# Mutating a minibinder against a Bacillus DUF3139 protein

The target was a DUF3139 domain-containing protein from Bacillus sp. M6-12, and the sequence used may be one domain of it. Its site combined a face of strands with neighboring loops, offering both nonpolar and charged side chains.

Target sequence: MVTPYAVSYYLNHGNPYHQYMVNKYIPPYIEEQGYTKEDIEMAGYIEPKYLINRDYLHGHYEVVFKDELDITYFYGVEKWNHKVKQFCERDTLRPDGVIDITKGNTKHLEKDCINSMDNRD

Starting design, an 88-residue helical minibinder: QRRRRFQELFRRFFRYAIFVYMALENGEITPREARALLFEELERASYEDLARLRHVFYFLRRRSRGIMADLYYFAQDVIRKALRKKAQ

The predicted pose of the binder on its target:
Amino acid sequence: MVTPYAVSYYLNHGNPYHQYMVNKYIPPYIEEQGYTKEDIEMAGYIEPKYLINRDYLHGHYEVVFKDELDITYFYGVEKWNHKVKQFCERDTLRPDGVIDITKGNTKHLEKDCINSMDNRD
Amino acid sequence: QRRRRFQELFRRFFRYAIFVYMALENGEITPREARALLFEELERASYEDLARLRHVFYFLRRRSRGIMADLYYFAQDVIRKALRKKAQ
């Protein structure tokens, strides 16, 4: 008998394969871009259940750089070739404390970013 | 008053998001259908109310685990899409 606790456990801990793959590819990519740990204020793994572009692993990475504390960047891993892409979507922390969508260019936005909301359905 | 309007939007949307997300989790609707239902509830809200709403769901997600965190992320993403459309 499959219990609610067993189902809840797997849902709450995410997919170990996705977490392994994202942690394998994204940190080295960030280093390849010329960043070190001293440049990064915060970085973390996120695994949304339904929200990832179909071409990407569900898990992705959020990064805040120390020279740009009000902007959060997002990175994903392509399913088949494991290539890392920065998502064009970013979050801005406004002076009033509200988290807003980012408009326009920012310091660490990559020229070849992709829209994470494309190709979801 | 702006504060009262926002609180009413938040209560209405929060309860509806739970209802829609549970239907999605039960297999009664698709993710596309769930996103459309939530988006429809946001079409008339002001940009500032949507930004505040997204902000609340953003922080709820970060303080949550499991299905509730997934729900909050799902709702937050729909609000983000609504913000982008109003910013056009």

All structures and outcomes here came from a predictive model rather than measurement, so real binding may differ. Each mutant was made from the best design so far, called the reference, and compared with it. Mutations always refer to the binder.

## Y47N

Y47N sharply decreased predicted affinity. In helix 3, Tyr47 had lain against the target's Asp100 and hydrogen-bonded to it and to Lys103. The mutant had no reliable docking position. Asparagine can also form hydrogen bonds, but probably lacked the reach and ring surface needed here.

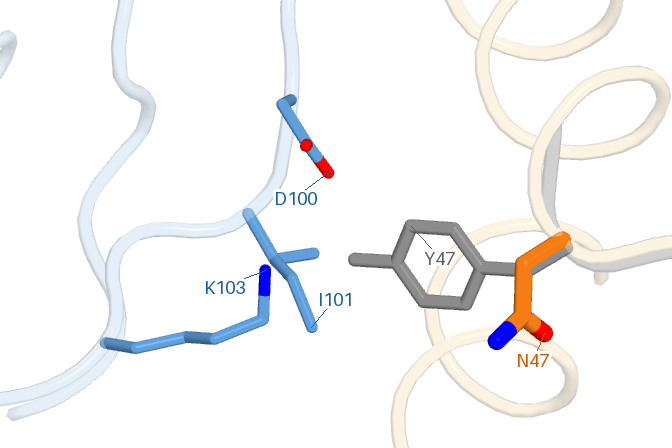
Y47N overlaid on the reference pose near target Asp100, Ile101 and Lys103, with the old side chain gray, the new one orange and target residues blue. Dashes in these pictures mark polar contacts in a single prediction; the text counts only contacts that most of the models share.

## F14Q, Y58R and M68L

With F14Q, Y58R and M68L, computed binding went far down, and no dependable complex emerged. Of the original residues, only Tyr58 in helix 3 had made steady contact, against the target's Ile99. A charged arginine may have suited that nonpolar surface poorly, though the other mutations could have disturbed the binder's fold.

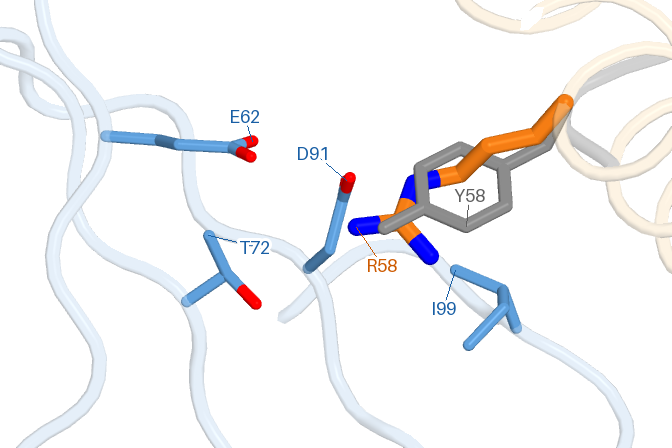
Y58R with target Glu62, Thr72, Asp91 and Ile99.

## L24G, R52Q and A87L

The calculation strongly disfavored L24G, R52Q and A87L, leaving the binder's placement uncertain. Leu24 in helix 1 had rested on the target's Tyr50, whereas Arg52 and Ala87 only grazed the target. Glycine removes a packing side chain and tends to destabilize helices, making L24G a plausible but unproven cause.

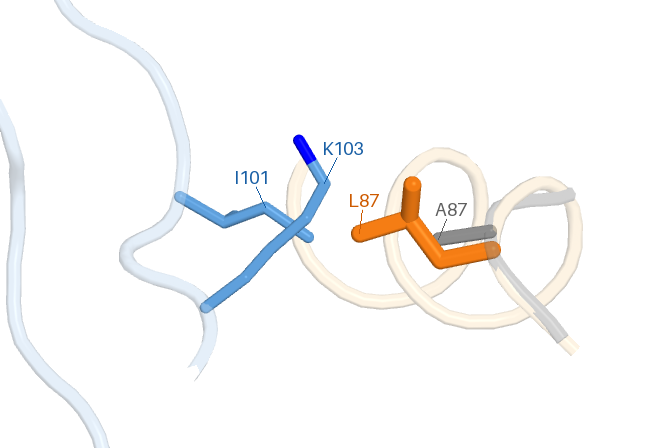
A87L overlaid on the reference pose near target Ile101 and Lys103.

## Y21F, A51K and R54Y

Predicted affinity fell steeply with Y21F, A51K and R54Y, and the model could not settle on a complex. Tyr21 had touched the target's Tyr50, and Arg54 had formed a salt bridge with its Asp91. Ala51 in helix 3 sat close to the target strand around Ile99, where a long lysine might not have fitted.

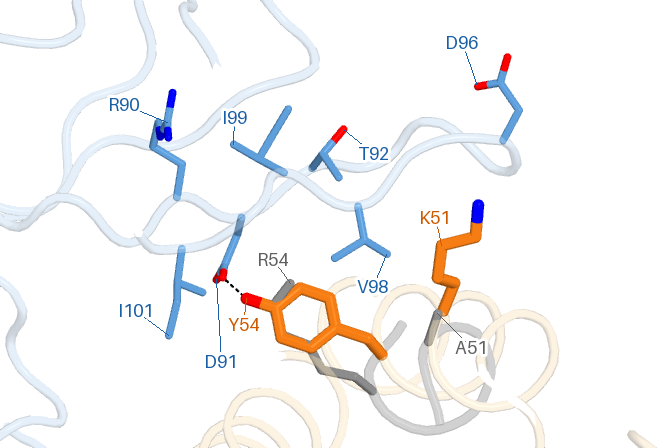
R54Y and A51K with target residues including Asp91, Val98 and Ile99.

## A51G

A51G increased predicted affinity. Ala51 had only brushed the target's Arg94 and Val98 through Asp100, but Gly51 made a backbone-to-backbone hydrogen bond with its Ile99. Removing the methyl group apparently let helix 3 settle closer to the strand.

Nearby, binder Tyr47 exchanged its bond to target Lys103 for one to the Ile101 backbone, while binder Arg54 and His55 gained packing on target Ile99 and Leu93, respectively. Binder Arg35 also lost an unfavorable approach to the like-charged target Arg120. This mutant became the reference.

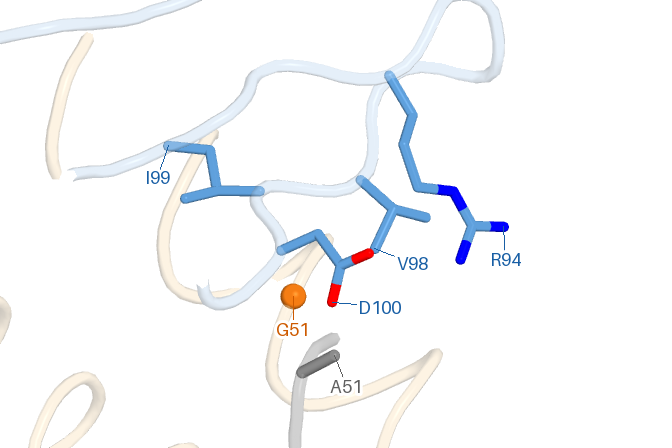
A51G with target Arg94, Val98, Ile99 and Asp100.

## R35H, A45H and H55Y

Computed binding went up with R35H, A45H and H55Y. In helix 2, Arg35 had bonded to the target's Asp121 and Tyr50 backbone, whereas His35 lay against its Leu51. In helix 3, His55 had touched target Leu93 and Ile99 and bonded to the Gly97 backbone, while Tyr55 covered Gly97, Val98 and Ile99. Loop position 45 made no steady contact with either side chain.

Binder Pro31, Tyr58 and Phe59 gained packing too. Better coverage of nonpolar surface may have outweighed the lost polar bonds, though no mutation was isolated. All three were carried forward.

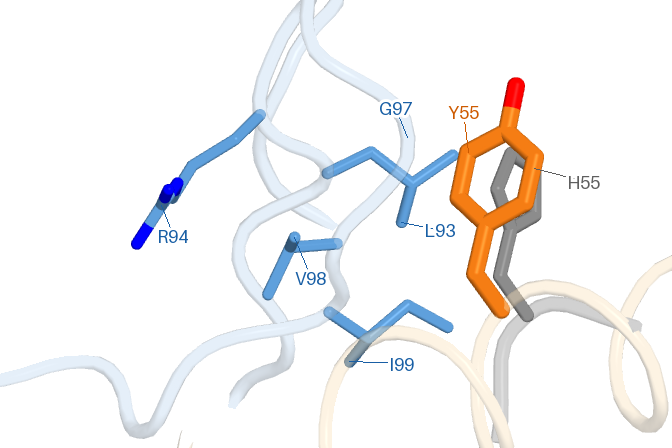
H55Y with target Leu93, Arg94, Gly97, Val98 and Ile99.

## Y73F

Y73F was strongly disfavored by the calculation. The ring in helix 4 still sat on the target's Ile46 and Pro48, but without a hydroxyl it lost the hydrogen bond to Arg120. Binder Pro31 also left target Leu51, while binder Arg84 gained contact with target Glu89. The hydroxyl seemed to matter in this particular setting, although the contacts did not fully explain so large a drop.

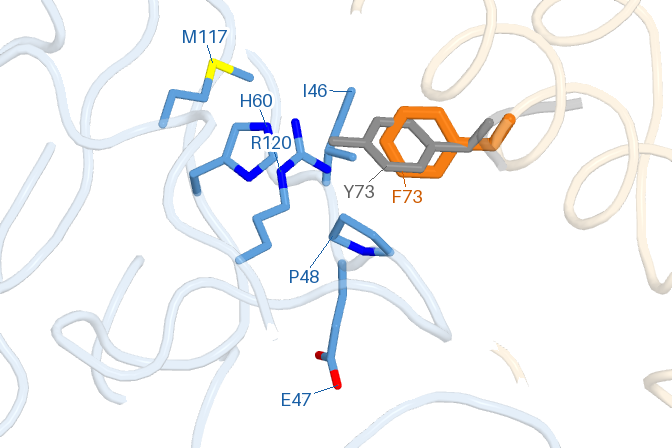
Y73F with target residues including Ile46, Pro48, His60 and Arg120.

## L24N, R62F and R80P

L24N, R62F and R80P sent computed binding far down, with no trustworthy pose. Leu24 had packed against the target's Tyr50, Arg62 had been peripheral, and Arg80 had touched target Met117 and paired with Asp118. Proline removed that charge and probably distorted helix 4, while asparagine offered Tyr50 a less hydrophobic partner.

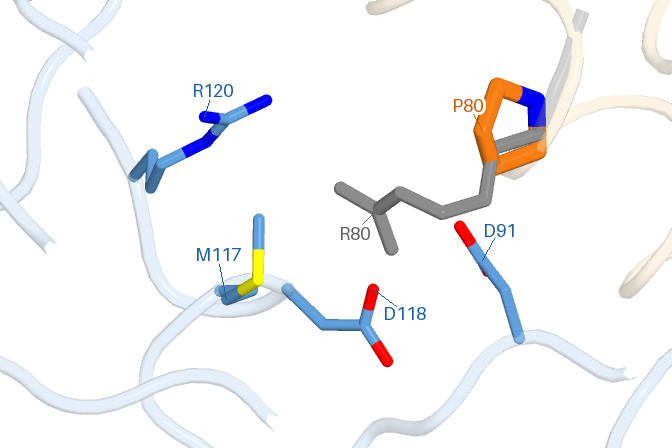
R80P overlaid on the reference pose near target Asp91, Met117, Asp118 and Arg120.

## Y47R, R54Y and F74L

A large decrease in predicted affinity followed Y47R, R54Y and F74L. Arg47 formed a salt bridge with the target's Asp100 but lost tyrosine's packing there and its bond to the Ile101 backbone. Tyr54 replaced the salt bridge to target Asp91 with a hydrogen bond and packing, and still touched Ile99.

In helix 4, Phe74 had covered target Tyr50 and Leu51, whereas Leu74 scarcely reached Leu51. Losing the rings at binder positions 47 and 74 was the likelier explanation.

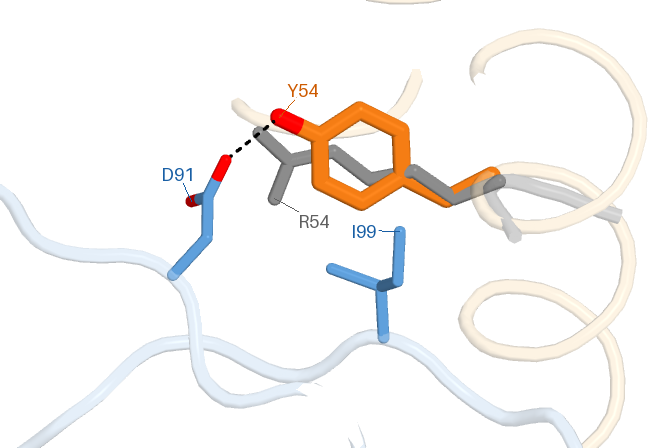
R54Y with target Asp91 and Ile99.

## R54Y, Y73L and D77I

Predicted affinity rose greatly with R54Y, Y73L and D77I. Tyr54 again replaced arginine's salt bridge, hydrogen-bonding to the target's Asp91 and packing against it and Ile99. Leu73 kept tyrosine's contacts with target Ile46 and Pro48 without its bond to Arg120. One helical turn away, Asp77 had paired with target Arg120, whereas Ile77 nestled against Pro48, Leu51 and Arg120. Binder Arg61 and Arg80 also gained contacts.

Leu73 and Ile77 plausibly formed a continuous hydrophobic surface that made the old polar bonds to Arg120 unnecessary. Neither the hydroxyl at 73 nor the charge at 54 was therefore essential, though credit belonged to the set. This mutant became the reference.

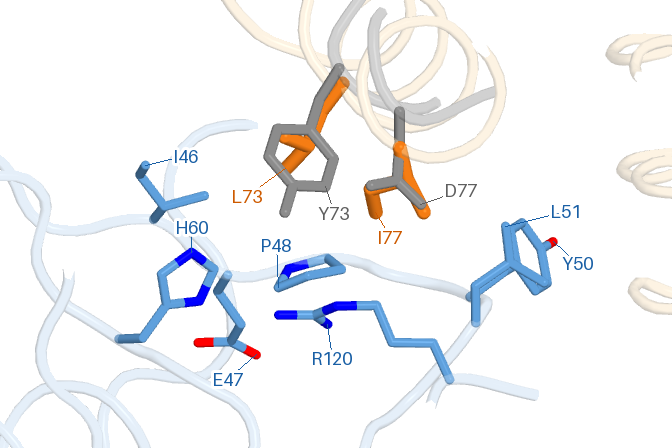
Y73L and D77I with target residues including Ile46, Pro48, Leu51 and Arg120.

## Y47V, E48P and R62W

Y47V, E48P and R62W greatly reduced computed binding, and docking became unreliable. Valine could not reproduce Tyr47's hydrogen bonds to the target's Asp100 and Ile101, and proline removed Glu48's salt bridge with its Arg94. Tryptophan added bulk where Arg62 had only skimmed target Met42 and Glu62. Any of these might have contributed.

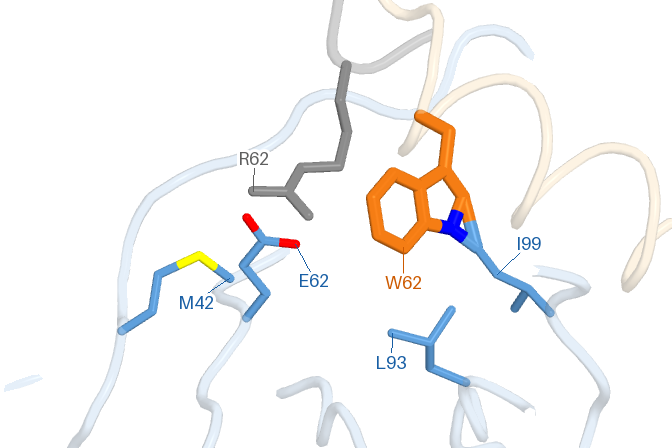
R62W with target Met42, Glu62, Leu93 and Ile99.

## R80Y, L83Y and R84N

The calculation weighed heavily against R80Y, L83Y and R84N, finding no convincing arrangement. In helix 4, Arg80 had formed salt bridges with the target's Asp91 and Asp118, Arg84 with its Glu89 and Asp118, and Leu83 had rested on its Ile101. Neutral replacements for the arginines probably left this acidic patch poorly matched.

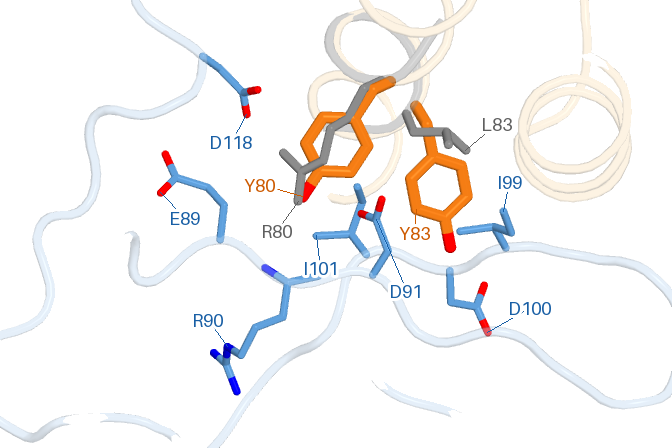
R80Y and L83Y overlaid on the reference pose near target Glu89, Asp91, Ile101 and Asp118.

## R65S

R65S left predicted affinity essentially unchanged. Neither arginine nor serine at this loop position made steady contact with the target, which fitted the neutral result. The reference kept Arg65.

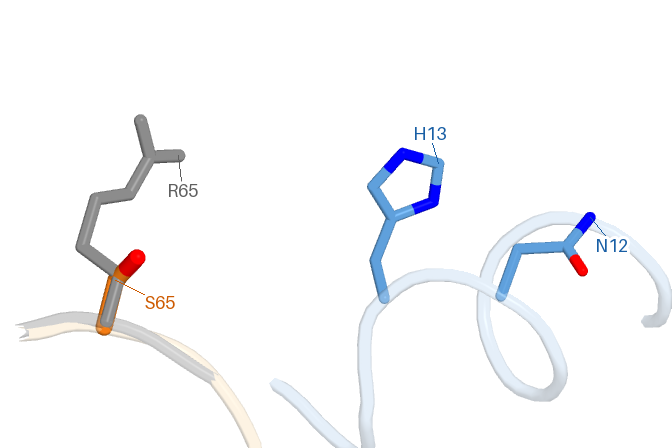
R65S with target Asn12 and His13.

## E25R, G66E and R80Y

Computed binding dropped steeply with E25R, G66E and R80Y, and the pose was unresolved. Glu25 in helix 1 had paired with the target's Lys49 and hydrogen-bonded to its Tyr50, so arginine could have turned attraction into repulsion. Arg80's salt bridges were again forfeited. Gly66 lay in a loop without steady target contact.

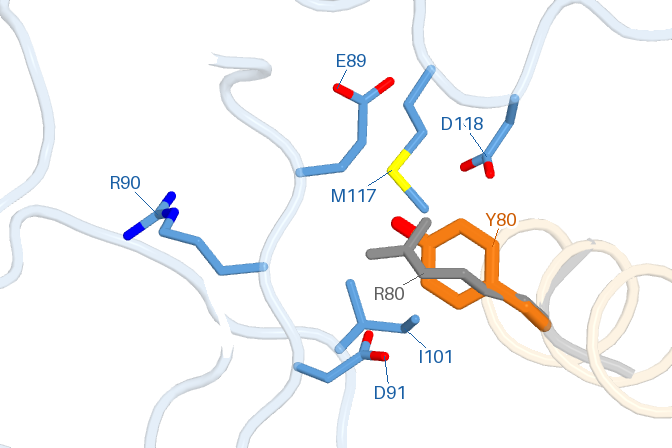
R80Y overlaid on the reference pose near target Glu89, Asp91 and Asp118.

## Y21I, G51A and I77Q

Y21I, G51A and I77Q were strongly disfavored, giving no credible complex. Tyr21's ring had met the target's Tyr50. Alanine restored a methyl group where Gly51 bonded to the target's Ile99 backbone, and glutamine brought a polar group where Ile77 had met target Pro48 and Leu51. Each may have loosened the fit.

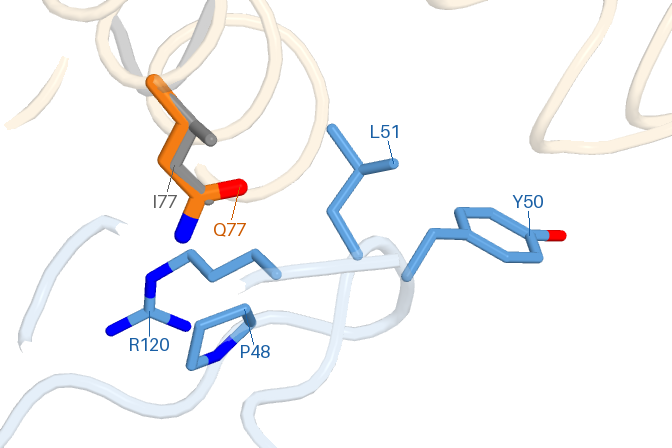
I77Q overlaid on the reference pose near target Pro48, Tyr50, Leu51 and Arg120.

## G51A, I77D and K81E

With G51A, I77D and K81E, predicted affinity decreased sharply and placement was again doubtful. Two mutations restored starting residues, giving up Gly51's close approach and Ile77's hydrophobic packing. Lys81 had donated a hydrogen bond to the target's Arg120 backbone, a role glutamate could not fill. The added negative charge may also have repelled nearby target acids.

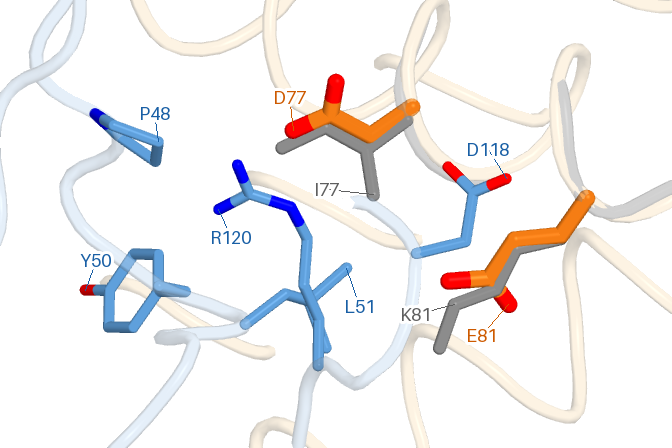
I77D and K81E overlaid on the reference pose near target Pro48, Leu51, Asp118 and Arg120.

## Y55F, L83R and A87E

Y55F, L83R and A87E lowered computed binding severely, without a firm pose. Tyr55 had covered the target's Leu93 and Gly97 through Ile99, Leu83 had touched its Ile101, and Ala87's backbone had bonded to its Lys103. Since phenylalanine kept a ring, the new charges in helix 4 were perhaps more disruptive.

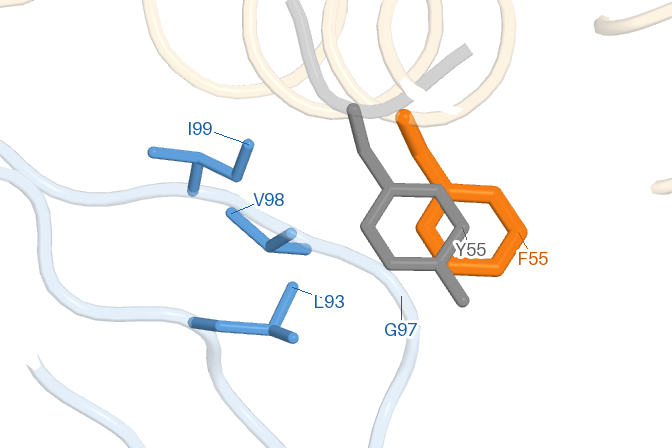
Y55F overlaid on the reference pose near target Leu93, Gly97, Val98 and Ile99.

## R62F, L73I and V78Q

Predicted affinity decreased with R62F, L73I and V78Q. Ile73 retained leucine's contacts with the target's Ile46 and Pro48, while Phe62 and Gln78 lost the faint contacts of their predecessors. Elsewhere, binder Asp70 gained a salt bridge to target Lys49, but binder Glu48 lost target Arg94 and binder Phe74 left target Tyr50. A small shift of the binder may have been responsible.

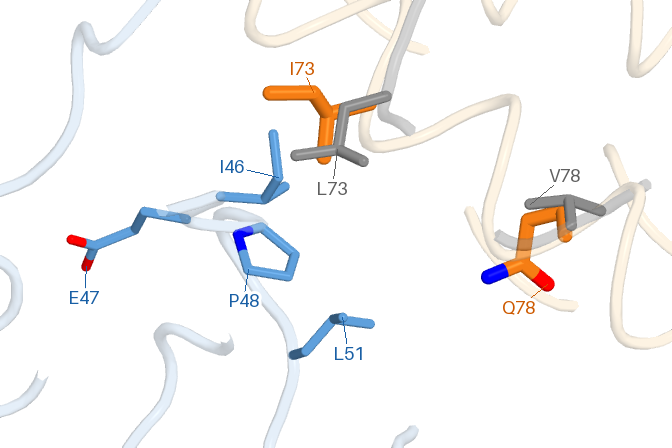
L73I and V78Q with target Ile46, Glu47, Pro48 and Leu51.

## Y21W, Y47A and Y55I

Computed binding went far down with Y21W, Y47A and Y55I, and the model could not place the binder reliably. Tryptophan enlarged the ring facing the target's Tyr50, alanine removed the side chain that reached its Asp100, and isoleucine replaced the broad ring over its Gly97 through Ile99. Their separate effects remained unknown.

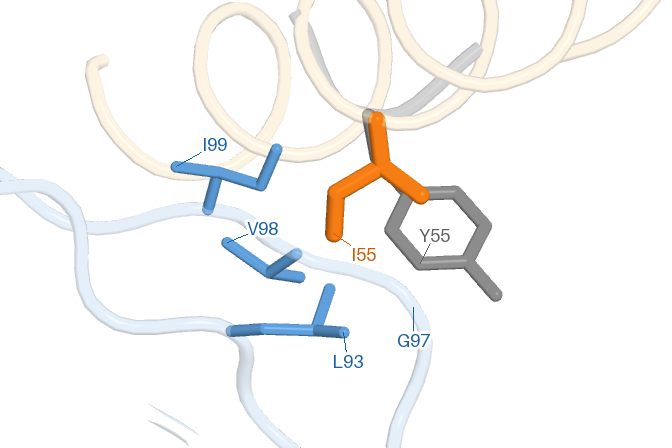
Y55I overlaid on the reference pose near target Leu93, Gly97, Val98 and Ile99.

## The resulting design

The best design carried R35H, A45H, G at position 51 from A51G, R54Y, H55Y, Y73L and D77I. Its predicted affinity was far above that of the start, and its interface was modelled with confidence.

Final sequence: QRRRRFQELFRRFFRYAIFVYMALENGEITPREAHALLFEELERHSYEDLGRLYYVFYFLRRRSRGIMADLYLFAQIVIRKALRKKAQ

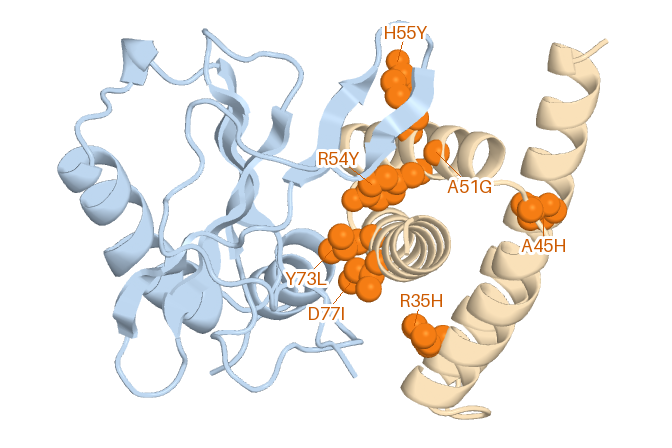
The final complex, with the target pale blue, the binder pale orange and side chains that differ from the start as orange spheres.

## What the predictions favored

Along the target strand around Ile99, the predictions favored a closely fitted helix 3, with glycine at binder position 51 and tyrosines at 47, 54, 55 and 58 supplying packing or hydrogen bonds. The evidence was clearest for Gly51 and Tyr47, each tested by a single mutation.

Around the target's Ile46, Pro48, Tyr50 and Leu51, they favored hydrophobic coverage from binder Tyr21, Leu24, Leu73, Phe74 and Ile77, with His35 alongside. Binder Leu83 similarly covered target Ile101. Complementary charges bordered these patches: binder Arg80 and Arg84 faced the acidic group of target Glu89, Asp91 and Asp118, while binder Glu25 and Glu48 met target Lys49 and Arg94.

The calculation argued against replacing binder Tyr47 or adding a side chain at 51. With less certainty, because the mutations came in groups, it also disfavored polar residues at 24 and 77, loss of the rings at 55 and 74, loss of the arginines at 80 and 84, and charge reversal at 25 or 81.